User: How can a nanobody grip a site where greasy side chains lie among charged ones, across strands and loops? The target is a carboxypeptidase regulatory-like domain-containing protein from Planctomycetaceae.

Target: MLSSGTGLPQVSGTVTLDGKPLEDGRIVFRDPAGVASGAGGKIQNGQFSLEVTPGSKQIQITARREVPGKFDESNPGEKIPILEQYVPARYNTKTELEEEIQSGENEFTFELTSEK

Starting nanobody: QVQLVESGGGLVQAGDSLRLSCAASGRTSSDYAIGWFRQALGKEREFVAVIYWNDGITYYTDSVKGRFTISRDNAKNTVYLQMNSLKPEDTAVYYCARKDLKGIYRFANARSYDYWGQGTQVTVSS

Predicted complex (target, then binder):
């Protein structure tokens, strides 16, 4: 069905953390074996869209923000922001997220929580 | 496991440009940052610029803003530092470094980086 040029599945959706859209982050779809590089995309204002090969995937979601009120002063005379990856490990390095990618359009909603 | 090789250094005149390259070996499937640091004779290694590999977001130290540009080429697994309007005070050994991103990240602190290249000398004569 689709004979469209690429044939690759289209994957889109939304990401929230504690009910708020994940403003600036990254989402990666990886094969469970972890041998090949995954397909990755940006999350902007809680939304993502990318092409992903079919099959069962593990999903890794990360995001970065400036740590308020703290600075790196390693460079003399300069206060440089300190950054934090703040999405819990169960959504990235120890991901519990899995989805099956099918031909055509795939839409997912990821409602993440910071509580453990 | 990760190896970084800098190239492109040399001797130039004030006002000239140079482009440094940082070639990385190995697969890169995690989120990471590549930074450039420099060390002038008798001084501590200092942060110059950083690029986040996956989203391309960059930061620069104040002394190089508007003159230096950090960029990447995904196909070649290479990061570049384009250095324009060079000044004698830019003279230093330039190092690239990689930090895999986990938790709190101090991108300007050299001690936070996991992998380092051997450096390439940049000398700017007046």
């Amino acid at each position: 069905m689709l004979s469209s040029g690429t044939g690759l599945p289209q994957v889109s959706g939304t990401v929230t953390l504690d009910g708020k859209p994940l403003e600036d982050g990254r989402i990666v779809f990886r094969d469970p074996a972890g041998v090949a590089s995954g397909a990755g995309g940006k999350i902007q204002n809680g939304q993502f869209s990318l092409e992903v090969t079919p099959g069962s995937k593990q999903i890794q979601i990360t995001a970065r923000r400036e740590v308020p009120g703290k600075f790196d002063e390693s460079n003399p005379g300069e206060k440089i922001p300190i950054l934090e990856q703040y999405v819990p490990a169960r959504y990235n390095t120890k991901t519990e997220l899995e989805e099956e990618i099918q031909s055509g359009e795939n839409e997912f909603t990821f409602e993440l929580t910071s509580e453990k | 496991q990760v190896q970084l090789v800098e190239s492109g250094g040399g001797l130039v005149q004030a006002g000239d440009s140079l482009r440094l390259s940082c070639a990385a070996s190995g697969r890169t499937s995690s989120d990471y940052a590549i930074g450039w640091f420099r060390q002038a004779l008798g001084k501590e290694r200092e942060f110059v610029a950083v690029i986040y590999w996956n989203d391309g977001i960059t930061y620069y130290t104040d002394s190089v803003k508007g003159r230096f540009t950090i960029s990447r080429d995904n196909a070649k697994n290479t990061v570049y530092l384009q250095m324009n309007s060079l000044k004698p005070e830019d003279t230093a050994v330039y190092y690239c470094a990689r930090k895999d991103l986990k938790g709190i990240y101090r991108f300007a602190n050299a001690r936070s980086y996991d992998y380092w290249g051997q450096g390439t000398q940049v000398t700017v004569s007046s």

Model: It has to cover nonpolar surface while leaving polar groups with partners or access to water. Every structure and binding outcome here is computed, not measured. Numbering runs sequentially along each chain and follows no antibody scheme.

User: The first step puts histidine in place of Asp31, in CDR1. What happens?

Model: The swap is predicted to be harmless but no better, so it is not kept. Aspartate's salt bridge to target Arg64 gives way to histidine packing against target Gln60, Thr62 and Asn92, perhaps an even trade.

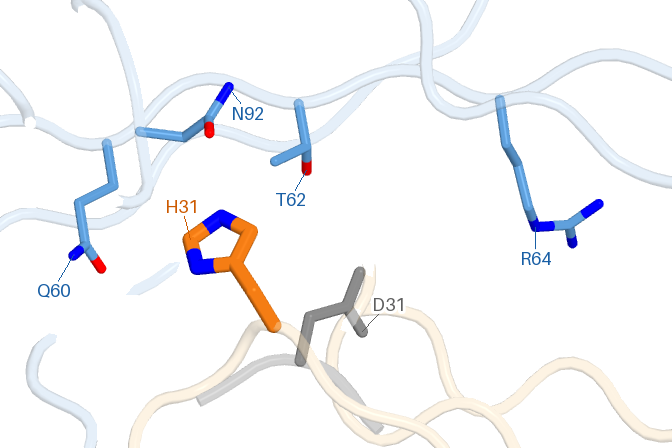
Histidine (orange) in place of Asp31 (gray), with target Gln60, Thr62, Arg64 and Asn92 in blue. Throughout, dashed lines are the polar contacts of just the one model drawn; some don't hold up in repeat predictions, and the text doesn't count them.

User: What about tyrosine in place of Ser29 in CDR1, with arginine in place of Tyr59 in CDR2?

Model: Together they are predicted to be harmful. Ser29 only grazes target Arg30, and Tyr59 brushes target Glu66 and Leu83. The variant has no reliable modelled pose, so contacts cannot explain the loss.

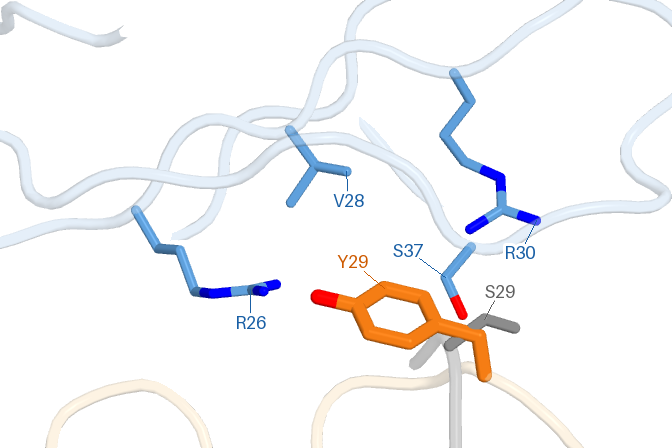
Tyrosine in place of Ser29, overlaid on the earlier pose near target Arg26 and Arg30.

User: In CDR3, asparagine in place of Gly103 and tryptophan in place of Ile104?

Model: This pair is predicted to be very harmful. Gly103 makes a backbone-to-backbone hydrogen bond with target Gln85, and Ile104 rests against target Glu84. Larger side chains may crowd this close approach, but the variant's placement is uncertain and neither swap can be singled out.

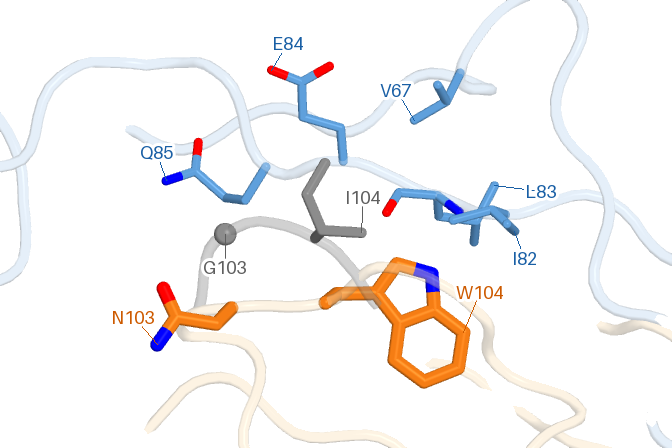
Asparagine in place of Gly103 and tryptophan in place of Ile104, overlaid on the earlier pose beside target Glu84 and Gln85.

User: And tryptophan in place of Asn54, in CDR2?

Model: It comes out as harmless in the prediction, without a gain, so Asn54 stays. Asparagine both packs against and hydrogen-bonds to target Arg26, while tryptophan only packs. A new backbone hydrogen bond between binder Ala108 and target Asp72 may compensate.

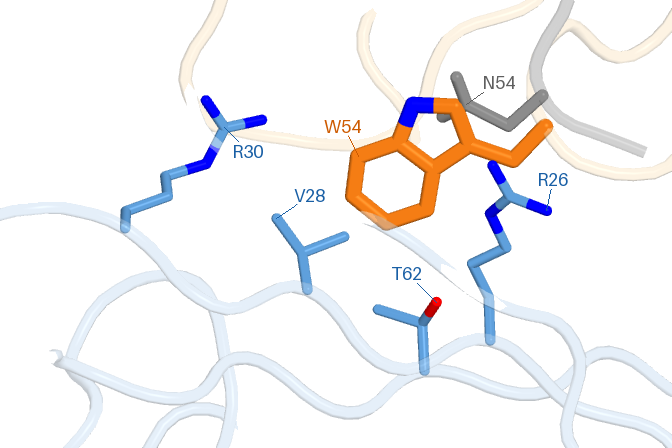
Tryptophan in place of Asn54, with target Arg26, Val28, Arg30 and Thr62.

User: How does isoleucine in place of Tyr105, in CDR3, fare?

Model: It is predicted to be helpful, giving a new best design so far. Isoleucine keeps the backbone hydrogen bond and packing with target Leu83 and adds packing against target Arg64, while binder Asp55 gains contact with target Arg26. A compact, branched side chain plausibly fits better between the leucine and arginine's hydrocarbon stem.

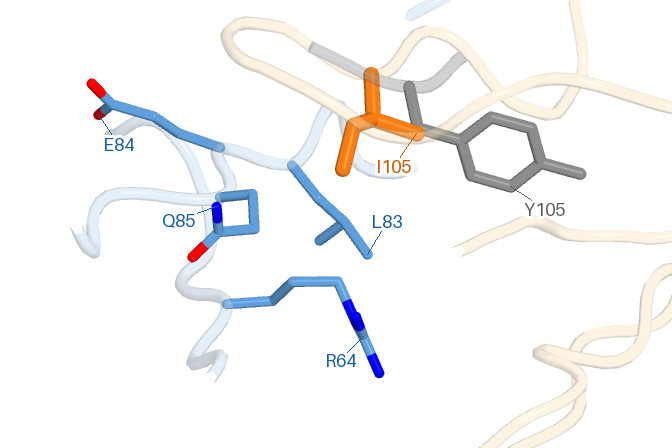
Isoleucine in place of Tyr105, with target Arg64 and Leu83.

User: On that design, serine in place of Tyr52 in CDR2, plus alanine in place of Gly103?

Model: The predicted effect is neutral, and neither is carried forward. Tyr52 lies against target Arg64 and Leu83, whereas serine hardly reaches the arginine. Alanine preserves the backbone bond to target Gln85. Binder Phe107 loses contact with target Ile80, but new contacts with target Asp72 may offset the losses.

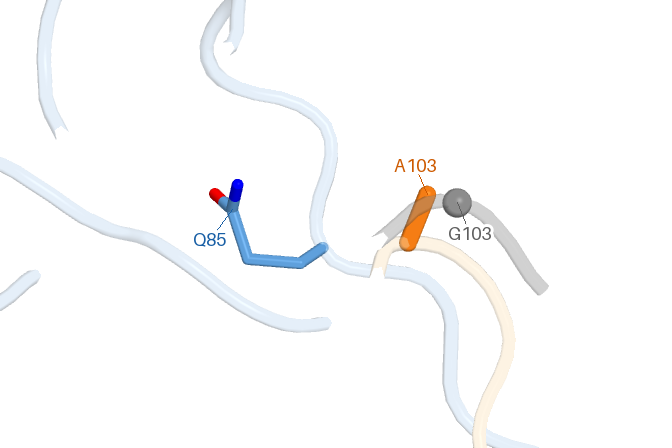
Alanine in place of Gly103, with target Gln85.

User: What does tyrosine in place of Ala108 do in CDR3?

Model: It is predicted to be strongly harmful. Alanine sits against target Ile80; tyrosine also reaches target Asp72, Asn75 and Glu78, adding hydrogen bonds. However, binder Phe47 loses its packing with target Ile80, and binder Phe107 with target Leu83. The large ring may win its own contacts by displacing more valuable ones.

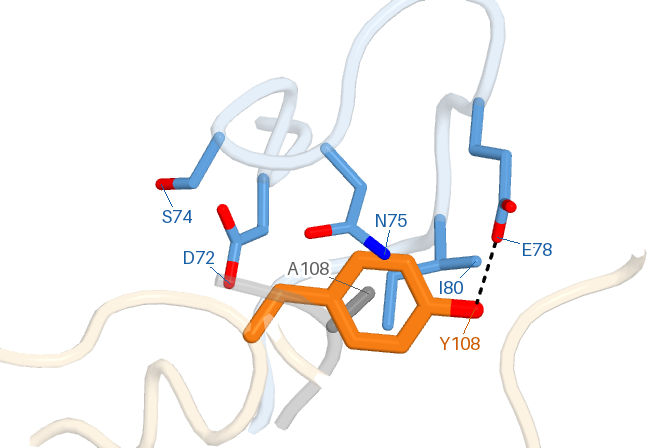
Tyrosine in place of Ala108, with target Asp72, Asn75, Glu78 and Ile80.

User: Lysine in place of Ile104?

Model: The prediction marks this swap as harmful. Isoleucine's contact with target Glu84 disappears, and lysine lies against target Val67, close to target Lys70. Lost packing and repulsion between the positive charges could both contribute.

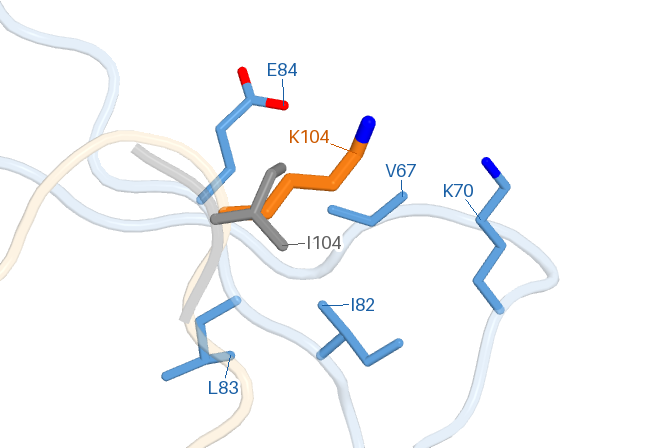
Lysine in place of Ile104, with target Val67, Lys70 and Glu84.

User: And aspartate in place of Lys102, also in CDR3?

Model: This step is predicted to be helpful and joins Ile105 in the best design so far. Lysine only skims target Gln85, and aspartate skims target Gln85 and Thr93, so the contacts do not explain the gain. Removing a positive charge may matter.

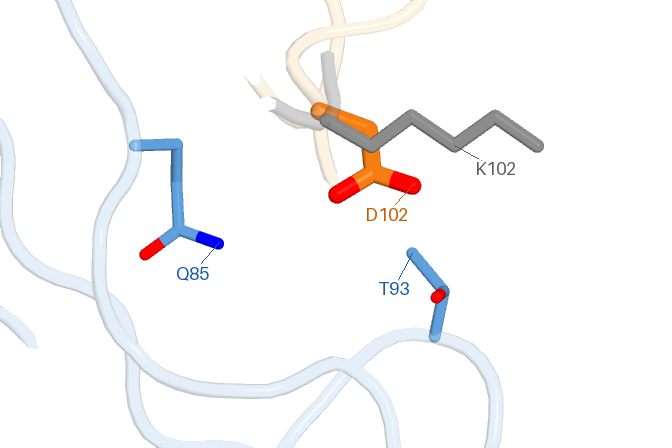
Aspartate in place of Lys102, with target Gln85 and Thr93.

User: What about isoleucine in place of Arg106, in the same loop?

Model: That is predicted to be harmful. Both side chains lean on target Ile82, and isoleucine also meets target Asp72. A greasy group probably suits that acidic neighbour less well than arginine does, although no salt bridge is modelled there.

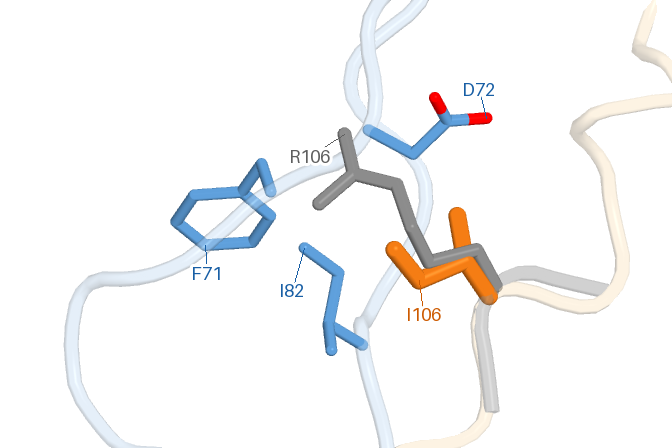
Isoleucine in place of Arg106, with target Phe71, Asp72 and Ile82.

User: Phenylalanine in place of Leu101, earlier in CDR3?

Model: A harmful swap, by the prediction. Leucine at this stage only brushes target Arg64 and Gln85, while phenylalanine presses against both. The contacts show no clear cause, though the rigid ring may fit poorly beside these polar groups.

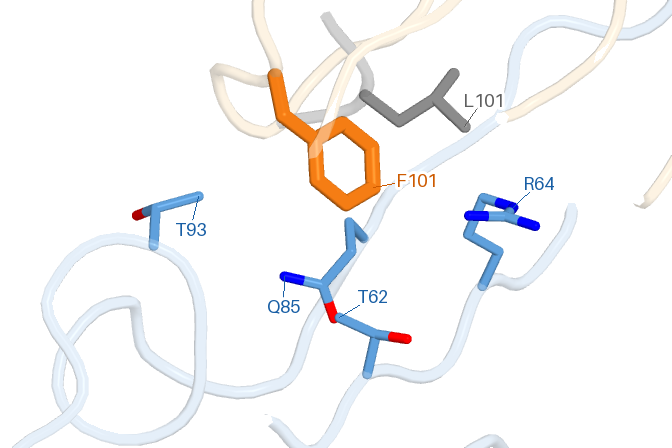
Phenylalanine in place of Leu101, with target Arg64 and Gln85.

User: Suppose arginine goes in place of both Tyr52 and Phe107?

Model: The combination is predicted to be severely harmful. Beforehand, Tyr52 covers target Arg64 and Leu83, and Phe107 in CDR3 covers target Ile80 and Leu83. No dependable pose emerges afterward. Positive charges would plausibly be unwelcome beside an arginine and a nonpolar patch, but their separate effects are unknown.

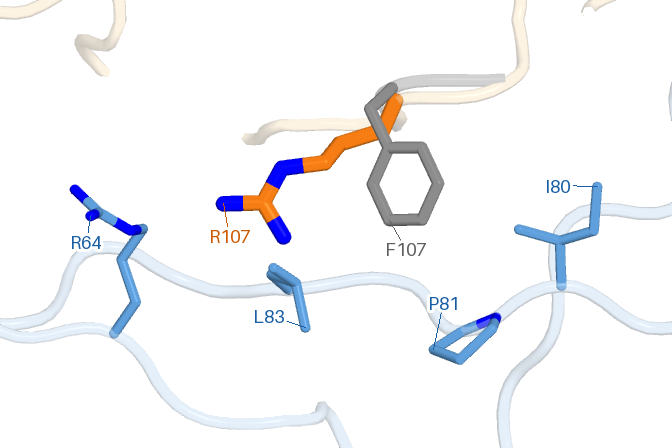
Arginine in place of Phe107, overlaid on the earlier pose with target Ile80, Pro81 and Leu83.

User: How about phenylalanine in place of Tyr52, with serine in place of Asp102?

Model: These are predicted to be helpful together, and both enter the best design so far. Phenylalanine keeps the packing against target Arg64 and Leu83 without tyrosine's hydroxyl. Serine, like aspartate, barely reaches target Gln85, and binder Asp31 loses its salt bridge to target Arg64. Shedding the hydroxyl might make the ring easier to bury, but neither swap can take the credit alone.

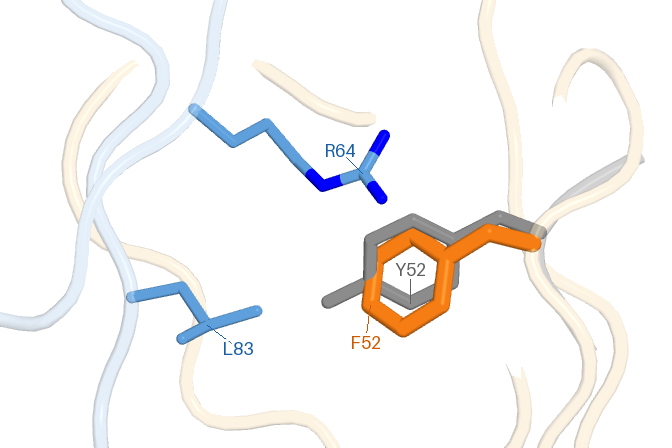
Phenylalanine in place of Tyr52, with target Arg64 and Leu83.

User: Histidine in place of Gly103, along with valine in place of Ile105?

Model: This step is predicted to be harmful. Both backbone bonds survive, histidine adds a hydrogen bond to the backbone of target Gln85, and binder Asp31 regains its salt bridge. The shorter valine, though, loses isoleucine's packing against target Arg64 and Leu83. That loss, histidine's bulk or both may be responsible.

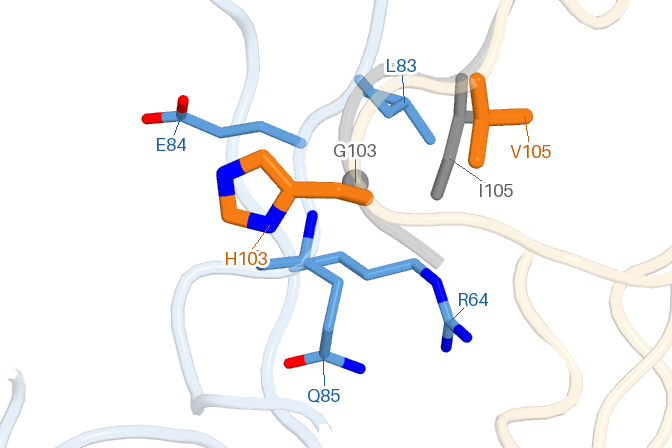
Histidine in place of Gly103 and valine in place of Ile105, with target Arg64, Leu83 and Gln85.

User: And aspartate in place of Asn54?

Model: It is predicted to be harmless, with no advantage, so asparagine remains. Aspartate keeps the backbone hydrogen bond and packing with target Arg26 and adds a salt bridge to target Arg64. Binder Asp55 already pairs with that arginine, which may limit the benefit.

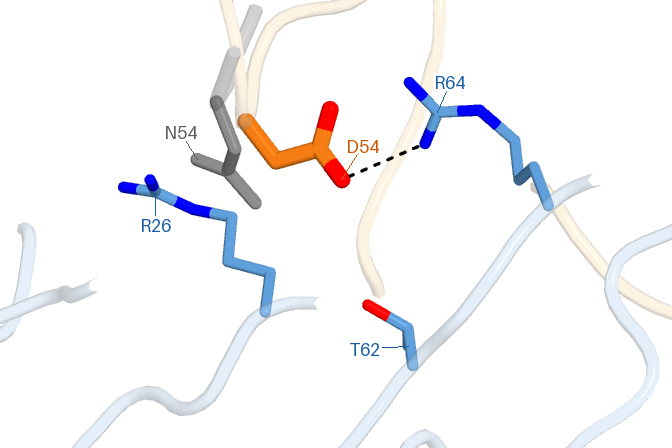
Aspartate in place of Asn54, with target Arg26, Thr62 and Arg64.

User: Which design ranks highest overall?

Model: The one with phenylalanine in place of Tyr52, serine in place of Lys102 and isoleucine in place of Tyr105. Its predicted binding is far better than the starting nanobody's, and its interface is modelled with confidence.

Its sequence: QVQLVESGGGLVQAGDSLRLSCAASGRTSSDYAIGWFRQALGKEREFVAVIFWNDGITYYTDSVKGRFTISRDNAKNTVYLQMNSLKPEDTAVYYCARKDLSGIIRFANARSYDYWGQGTQVTVSS

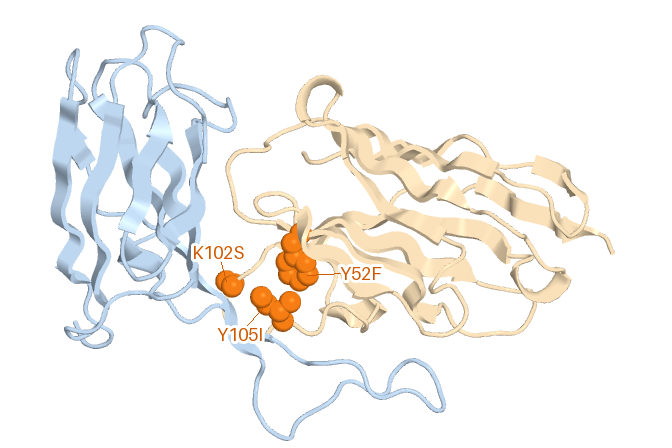
The whole complex, with the target pale blue, the binder pale orange and the side chains that differ from the start as orange spheres.

User: So what does this target want from a binder?

Model: The predictions favor a CDR3 that runs along target Ile80 to Gln85, with binder Gly103 and Ile105 bonding backbone to backbone with target Gln85 and Leu83. Nonpolar side chains surround those bonds: binder Phe52 and Ile105 against target Arg64 and Leu83, binder Ile104 against target Glu84, and binder Phe107 over target Ile80, Pro81 and Leu83.

Binder Asp55 supplies a salt bridge to target Arg64, and framework Phe47, Thr61 and Asp62 meet the target loop carrying Asn75, Glu78 and Ile80, though no swap tests these positions. Elsewhere on the binder, the predictions favor arginine at 106, small alanine at 108 and a short polar residue over lysine at 102, while 31 and 54 tolerate the changes tried.

They argue against aromatic bulk at 101 or 108, lysine at 104 and isoleucine at 106. Paired swaps also caution, less directly, against large residues at 103 and 104, a shorter side chain at 105, and arginines at 52 and 107. Preserving the nonpolar packing appears to matter more than adding hydrogen bonds or salt bridges.